# Which binder side chains suit the *Weissella hellenica* phage tail tube assembly chaperone?

The surface being covered here is mostly greasy, with a polar rim. On one side of the target, a helix offers Gln29, Leu32 and Ala33, with Glu37 just beyond it. In the middle sit Leu54, Leu57, Tyr60, Ile61, Ile64 and Leu75. On the other side, the N-terminal stretch supplies Met1, Ile3 and Phe5, next to Val15, Lys16 and Gly17.

The target is a phage tail tube assembly chaperone from *Weissella hellenica*.

Target sequence: MNILFKELSAKPFEVKGSVKNLKKTYAIQLKLANMQEVSEQNPVESLKNMMEALNELSAYIVDILHLSKPQQEKLEDLSQNNLMRIT

The binder is a 71-residue miniprotein. Its helix 3 supplies most of the contacts, and its helix 2 runs beside the target's Gln29–Glu37 region.

Starting binder: SSILDKETLEKILKSLKKAYKKGFIDKEIFEKLEKKVKKILKSGDYSGESTLLIFAIEISIAILIEIAKNN

The structures are predicted, and the stronger or weaker calls rest on interface scores computed from them, not on measurements. Each mutant below is compared with the parent sequence, meaning the best design at that point.

## K36G and E66I

I'd flag this double mutant as probably much looser than the parent sequence, which stayed as it was. In the parent, the binder's Lys36 lay on target Leu32 and Ala33 and its side chain hydrogen-bonded to the backbone of Met35. Gly36 lost all of that. Glu66 had hydrogen-bonded to the backbone of Met1; Ile66 touched Met1, Val15 and Gly17 without a hydrogen bond. The salt bridge from Lys39 to target Glu37 also vanished. Lost polar contacts probably outweighed the added grease, though the two substitutions can't be separated.

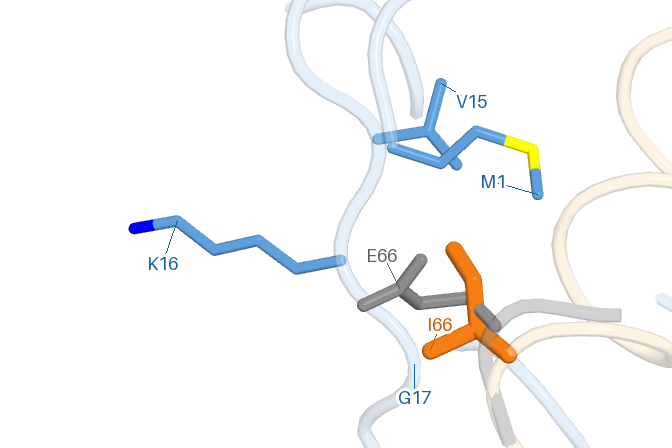
Close-up of E66I, with the old side chain in gray, the new one in orange, and target residues Met1, Val15, Lys16 and Gly17 in blue. The close-ups each come from a single predicted structure, whose polar contacts are dashed; the text goes by what most predictions agree on, which may be fewer bonds.

## I29M and E58N

Scored against the target, this mutant showed a large predicted loss in affinity, so the parent was kept. Met29, on helix 2, held the same neighbors as Ile29: target Gln29, Leu30 and Ala33. On helix 3, Glu58 had rested on Ile3 and Phe5, while Asn58 made no steady contact. Asparagine's shorter side chain may explain that gap, but the contacts don't fully account for so large a drop.

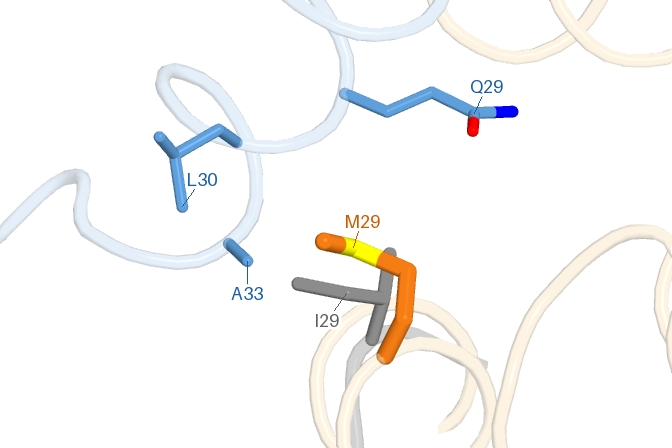
Close-up of I29M beside target residues Gln29, Leu30 and Ala33.

## K36L and I59M

The scoring placed this one far below the parent sequence in predicted binding, and it was not carried forward. Leu36 only grazed target Leu32 and, being nonpolar, could not replace the lysine's hydrogen bond to the Met35 backbone. Met59 kept Tyr60, Ile61, Ile64 and Leu65 but exchanged Phe5 for Ile3. The Lys39–Glu37 salt bridge was missing again. The loss of polar anchoring at the rim is a plausible cause, with I59M's share unknown.

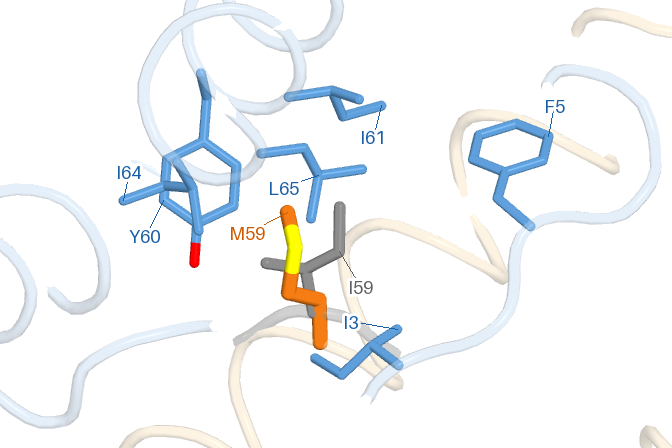
Close-up of I59M with target residues Ile3, Phe5, Tyr60, Ile61, Ile64 and Leu65.

## I29Q, I57V and E58M

As a variant of the parent sequence, this triple mutant was a much weaker predicted binder, and the parent stood. The old side chains touched target Gln29, Leu30 and Ala33 (Ile29), Leu32 (Ile57), and Ile3 and Phe5 (Glu58). The model of the mutant was too uncertain to say what replaced those contacts. Putting polar glutamine where isoleucine met a largely nonpolar patch may have hurt, but that is only a guess.

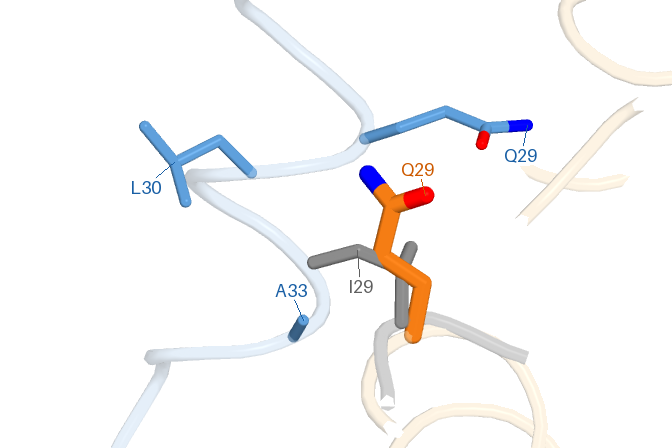
Close-up of I29Q near target residues Gln29, Leu30 and Ala33.

## I25L, A56P and L64I

This mutant was probably far looser than the parent sequence, which was retained. Leu25 brushed target Gln29 just as Ile25 had, and Ile64 kept Thr25 and Tyr26. Pro56 actually touched more than Ala56 did, adding Leu57, Tyr60 and Ile61 to Leu32. Nearby, though, Glu49 let go of Leu54 and Leu53 of Leu32. Proline fits poorly inside a helix, which could be the problem, although no variant isolates it.

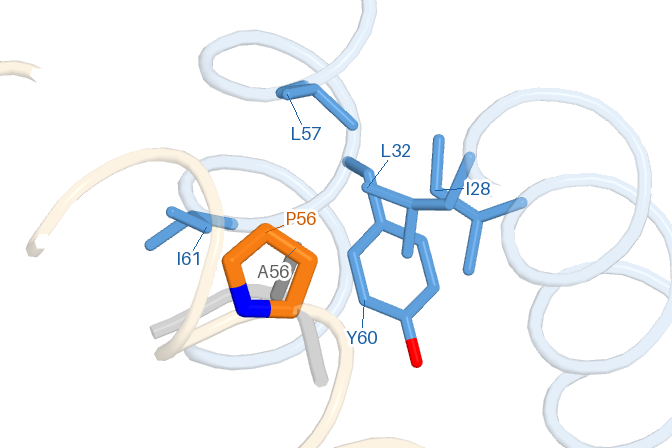
Close-up of A56P with target residues Ile28, Leu32, Leu57, Tyr60 and Ile61.

## K32A, F55M and E66D

Scored against the target, this triple mutant showed a predicted gain in affinity and became the new parent sequence. Ala32 kept its contact with target Ala33 but gave up the lysine's hydrogen bond to Asn34. Met55 held Phe5 and Ile61, released Glu7 and Leu8, and picked up Leu75. Asp66 hydrogen-bonded to the backbone of both Met1 and Gly17, where Glu66 had reached only Met1, and it also touched Lys16. An acid beside that lysine makes sense on charge, but the gain belongs to the three substitutions together.

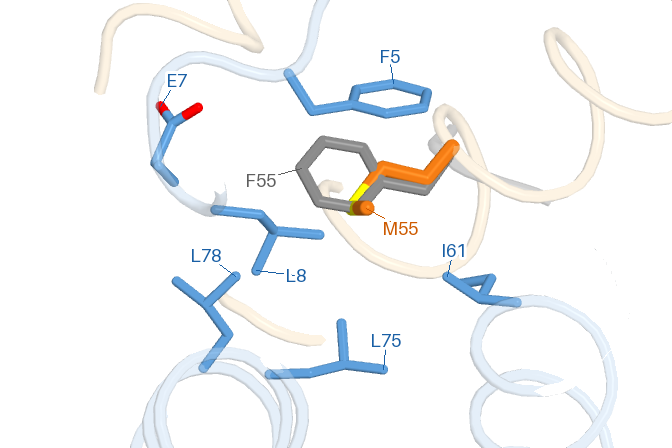
Close-up of F55M with target residues Phe5, Glu7, Leu8, Ile61, Leu75 and Leu78.

## A56L and A62E

In the computed ranking, this mutant landed far below the parent sequence, which was left unchanged. Leu56 pressed firmly on target Leu32, Leu57, Tyr60 and Ile61, which Ala56 had only skimmed. Glu62 stayed on Met1 but lost Ile3. Meanwhile Glu49 and Leu52 both came off Leu54. The bulkier leucine may have cost contacts nearby, and a charge among nonpolar neighbors may not have helped.

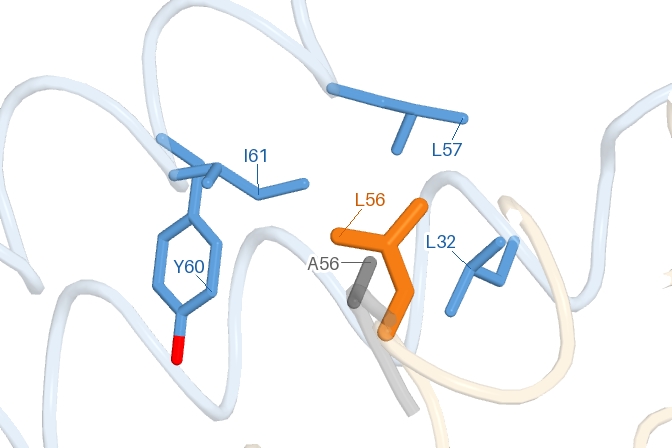
Close-up of A56L with target residues Leu32, Leu57, Tyr60 and Ile61.

## I25Y, I57V and S60M

Compared with the parent sequence, this was a much weaker predicted binder and was dropped. Tyr25 gained a hydrogen bond to target Gln29, while Val57 lost a faint touch on Leu32. Ser60 had also hydrogen-bonded to Gln29; Met60 gave that up for contacts with Thr25, Ile28, Gln29 and Tyr60. On helix 2, Ile29, Leu33 and Lys36 each lost a contact. Methionine's extra size at position 60 may have disturbed that helix's fit.

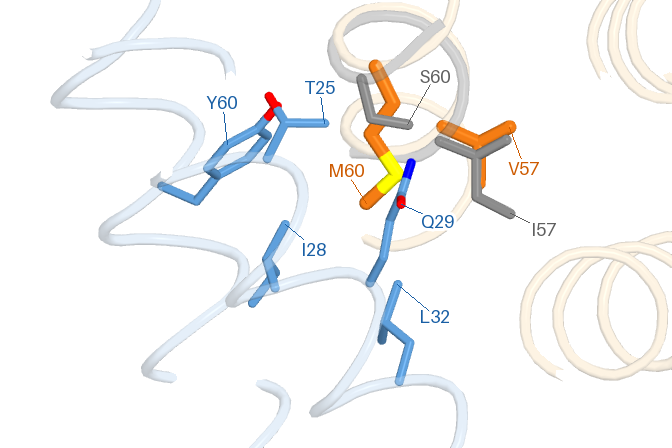
Close-up of S60M and I57V with target residues Thr25, Ile28, Gln29, Leu32 and Tyr60.

## S1N, S2K and S60I

This mutant, too, I'd flag as probably much looser than the parent sequence, so nothing changed. Ser2 had hydrogen-bonded to target Glu7, but neither Asn1 nor Lys2 made steady contact. Ile60 touched Thr25, Ile28, Gln29 and Tyr60 without the serine's hydrogen bond to Gln29. The same three helix 2 residues lost contacts as in the S60M mutant. That fits a size problem at position 60, though the lost Glu7 contact may also matter.

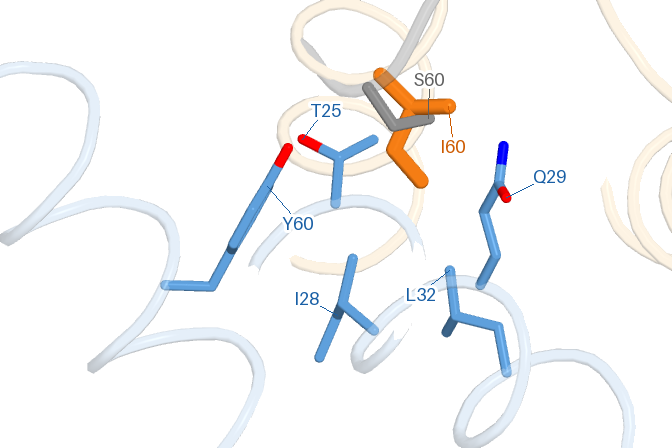
Close-up of S60I with target residues Thr25, Ile28, Gln29, Leu32 and Tyr60.

## F24L and G48A

Scored against the target, this pair gave essentially no predicted change in affinity, and the parent sequence was kept. Phe24, in a loop, had no steady contact, and Leu24 merely brushed target Tyr26. At the start of helix 3, Gly48 had skimmed Leu78 and Asn82; Ala48 settled on Ser79 and Asn82. Both are small changes at the edge, which probably explains the flat result.

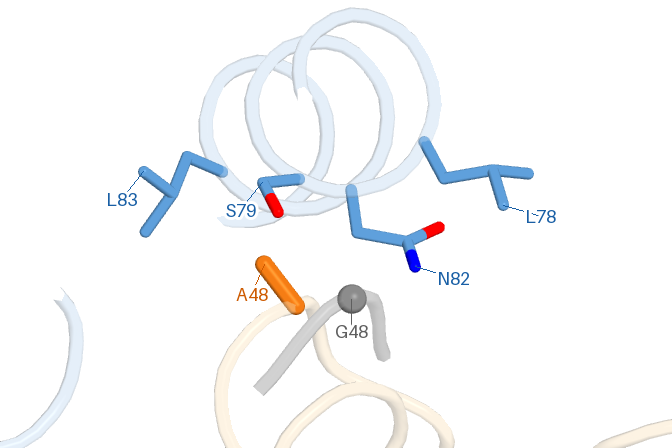
Close-up of G48A with target residues Leu78, Ser79, Asn82 and Leu83.

## A56L and I63A

The model put this mutant far below the parent sequence, which remained in place. Leu56 again gained firm contacts, with target Leu32, Leu57 and Ile61, and again Glu49 and Leu52 lost Leu54. Ile63 had been well buried against Val15, Gly17, Asn21, Thr25 and Ile64. Ala63 only grazed what it still reached, probably because it is too small to fill the space. Either substitution could account for the drop.

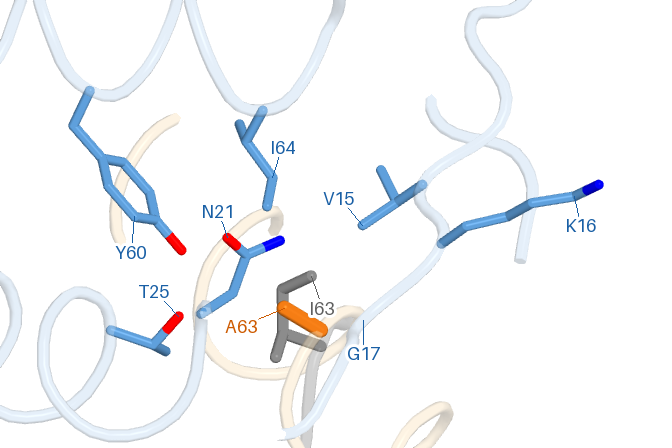
Close-up of I63A with target residues Val15, Lys16, Gly17, Asn21, Thr25, Tyr60 and Ile64.

## I3V, L53F and I63V

As a variant of the parent sequence, this was predicted to bind about equally well, and the parent was retained. Val3 lost its contact with target Phe5 and the backbone hydrogen bond to Glu7. Phe53 kept Leu32 and added Met35. Val63 held Val15, Asn21 and Thr25 but released Gly17 and Ile64. Gains and losses may simply have offset each other.

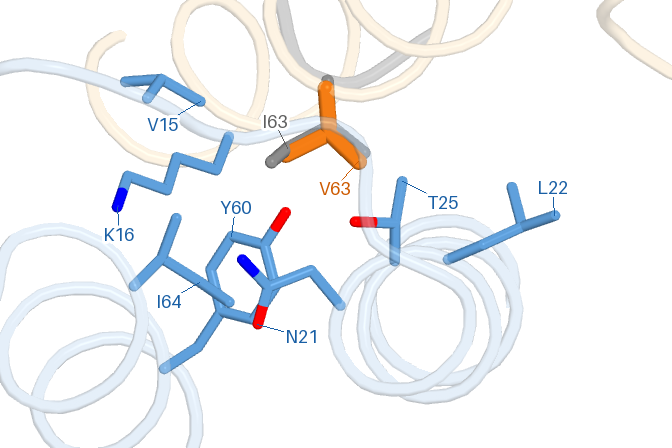
Close-up of I63V with target residues Val15, Lys16, Asn21, Leu22, Thr25, Tyr60 and Ile64.

## L52I and I67L

This mutant was probably indistinguishable from the parent sequence, which stayed put. Ile52 kept target Leu54, Leu75 and Ser79 and added Leu57 and Leu78. Leu67 sat on Gly17 and Leu22 exactly as Ile67 had. Leucine and isoleucine are similar in size and greasiness, so a near-neutral swap is unsurprising.

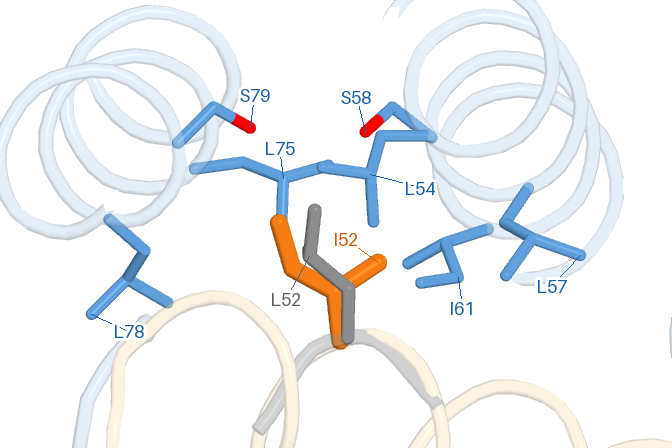
Close-up of L52I with target residues Leu54, Leu57, Ser58, Ile61, Leu75, Leu78 and Ser79.

## S43T and E58R

Scored against the target, this mutant showed a predicted gain in affinity and replaced the parent sequence. Position 43 made no steady contact before or after. Arg58 kept Glu58's contacts with target Ile3 and Phe5 and added a side-chain hydrogen bond to the backbone of Leu4. Arginine's greater length probably helped it reach, so the contacts point toward E58R, but S43T was never tested alone.

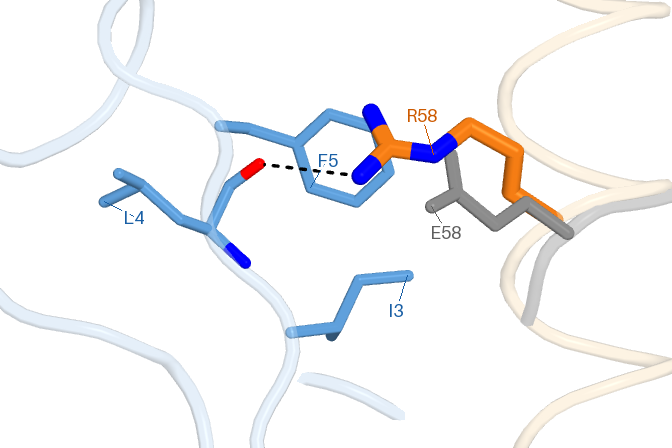
Close-up of E58R with target residues Ile3, Leu4 and Phe5.

## L53Y and R58T

The predicted ranking set this mutant below the parent sequence, which was kept. Tyr53 stayed on target Leu32, hydrogen-bonded to its backbone and added Met35. Thr58 still touched Ile3 and Phe5 but lost arginine's hydrogen bond to the Leu4 backbone. Threonine is much shorter, so that loss is a reasonable suspect, though L53Y may have contributed.

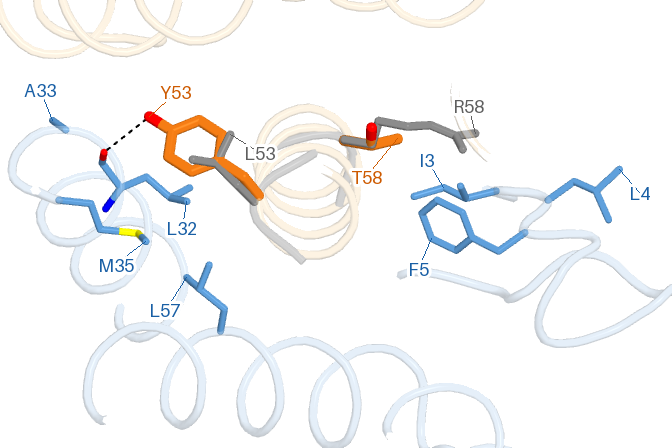
Close-up of L53Y and R58T with target residues Ile3, Leu4, Phe5, Leu32, Ala33, Met35 and Leu57.

## A56L, I59A and A62I

Against the parent sequence, this was a much weaker predicted binder and went no further. Ile59 had covered target Phe5, Tyr60, Ile61, Ile64 and Leu65, while Ala56 sat on Leu32 and Ala62 brushed Met1 and Val15. The mutant's placement was too uncertain to compare contact by contact. Cutting Ile59 down to alanine removes much nonpolar surface, which may be part of the reason.

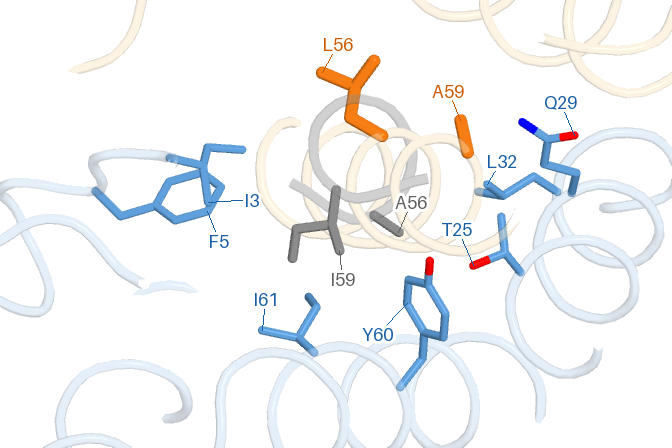
Close-up of I59A and A56L, laid onto the earlier design's pose, with target residues Ile3, Phe5, Thr25, Gln29, Leu32, Tyr60 and Ile61.

## I3M, L33I and T51S

This mutant was probably looser than the parent sequence, which was left alone. Met3 kept target Glu7 but lost Phe5. Ile33 held Gln29 and Leu32 just as Leu33 had, and Ser51 lost a faint touch on Leu78. Elsewhere, Leu64 came off Thr25. These shifts are modest and partly offset by gains, so the contacts don't clearly explain the drop.

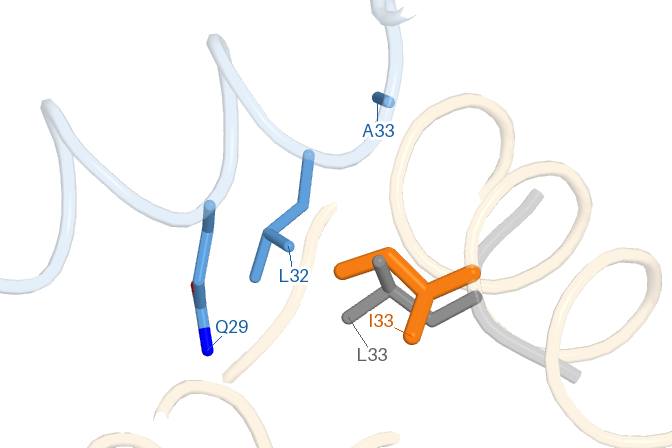
Close-up of L33I with target residues Gln29, Leu32 and Ala33.

## S60F and I63V

Scored against the target, this pair showed a predicted loss in affinity, and the parent sequence stood. Phe60 touched target Thr25, Gln29 and Leu32 but lost serine's hydrogen bond to Gln29. Val63 kept Val15, Asn21 and Thr25 and lost Ile64. Ile29, Leu33 and Lys36 each lost a helix 2 contact. Since I63V also appeared in a mutant that scored level, bulky Phe60 is the likelier culprit, but not a proven one.

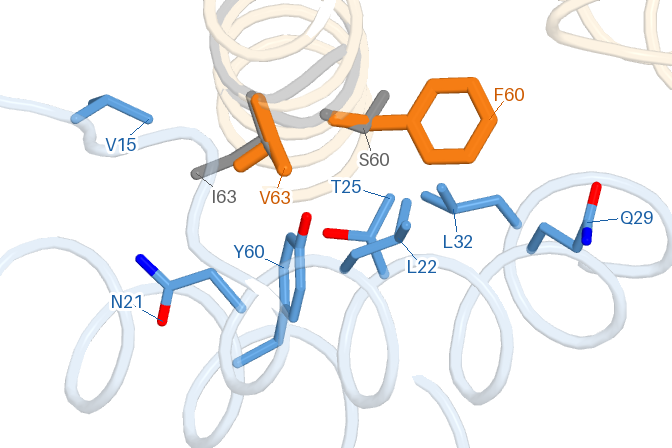
Close-up of I63V and S60F with target residues Val15, Asn21, Leu22, Thr25, Gln29, Leu32 and Tyr60.

## The overall best

The best design was the S43T/E58R mutant, which also carries K32A, F55M and E66D. It is predicted to bind better than the starting design.

Final binder: SSILDKETLEKILKSLKKAYKKGFIDKEIFEALEKKVKKILKTGDYSGESTLLIMAIRISIAILIDIAKNN

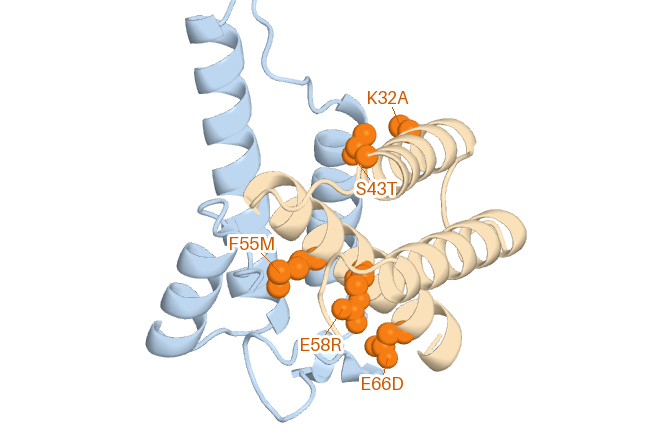
The whole final complex, with the target in pale blue, the binder in pale orange, and the side chains that differ from the start as orange spheres.

## What this target wants from a binder

The predictions favor a greasy helix 3 with polar side chains at chosen points. Ile59 and Ile63 fill the nonpolar middle. Alanine at either position appeared only in much weaker mutants, as did Met59, while Val63 appeared once in a level mutant and once in a weaker one. Positions 52 and 67 seem to accept either leucine or isoleucine. Position 55 works with methionine, which arrived as part of an improvement.

Near the target's N-terminal stretch, the predictions favor an acid at 66, to hydrogen-bond to the backbone at Met1, and arginine at 58, to do the same at Leu4. At the other rim, Lys36 looks worth keeping: both glycine and leucine there came with large losses. Lys39 can pair with Glu37.

Two spots seem to call for small side chains. Ser60 hydrogen-bonds to Gln29, and methionine, isoleucine and phenylalanine there all came with losses. Ala56 looks similar, since leucine and proline appeared only in much weaker mutants, even when they gained contacts. Every one of these substitutions was tested in company, so treat them as strong hints, not isolated effects. The broader lesson is that added contact at one position is no bargain if its neighbors lose theirs.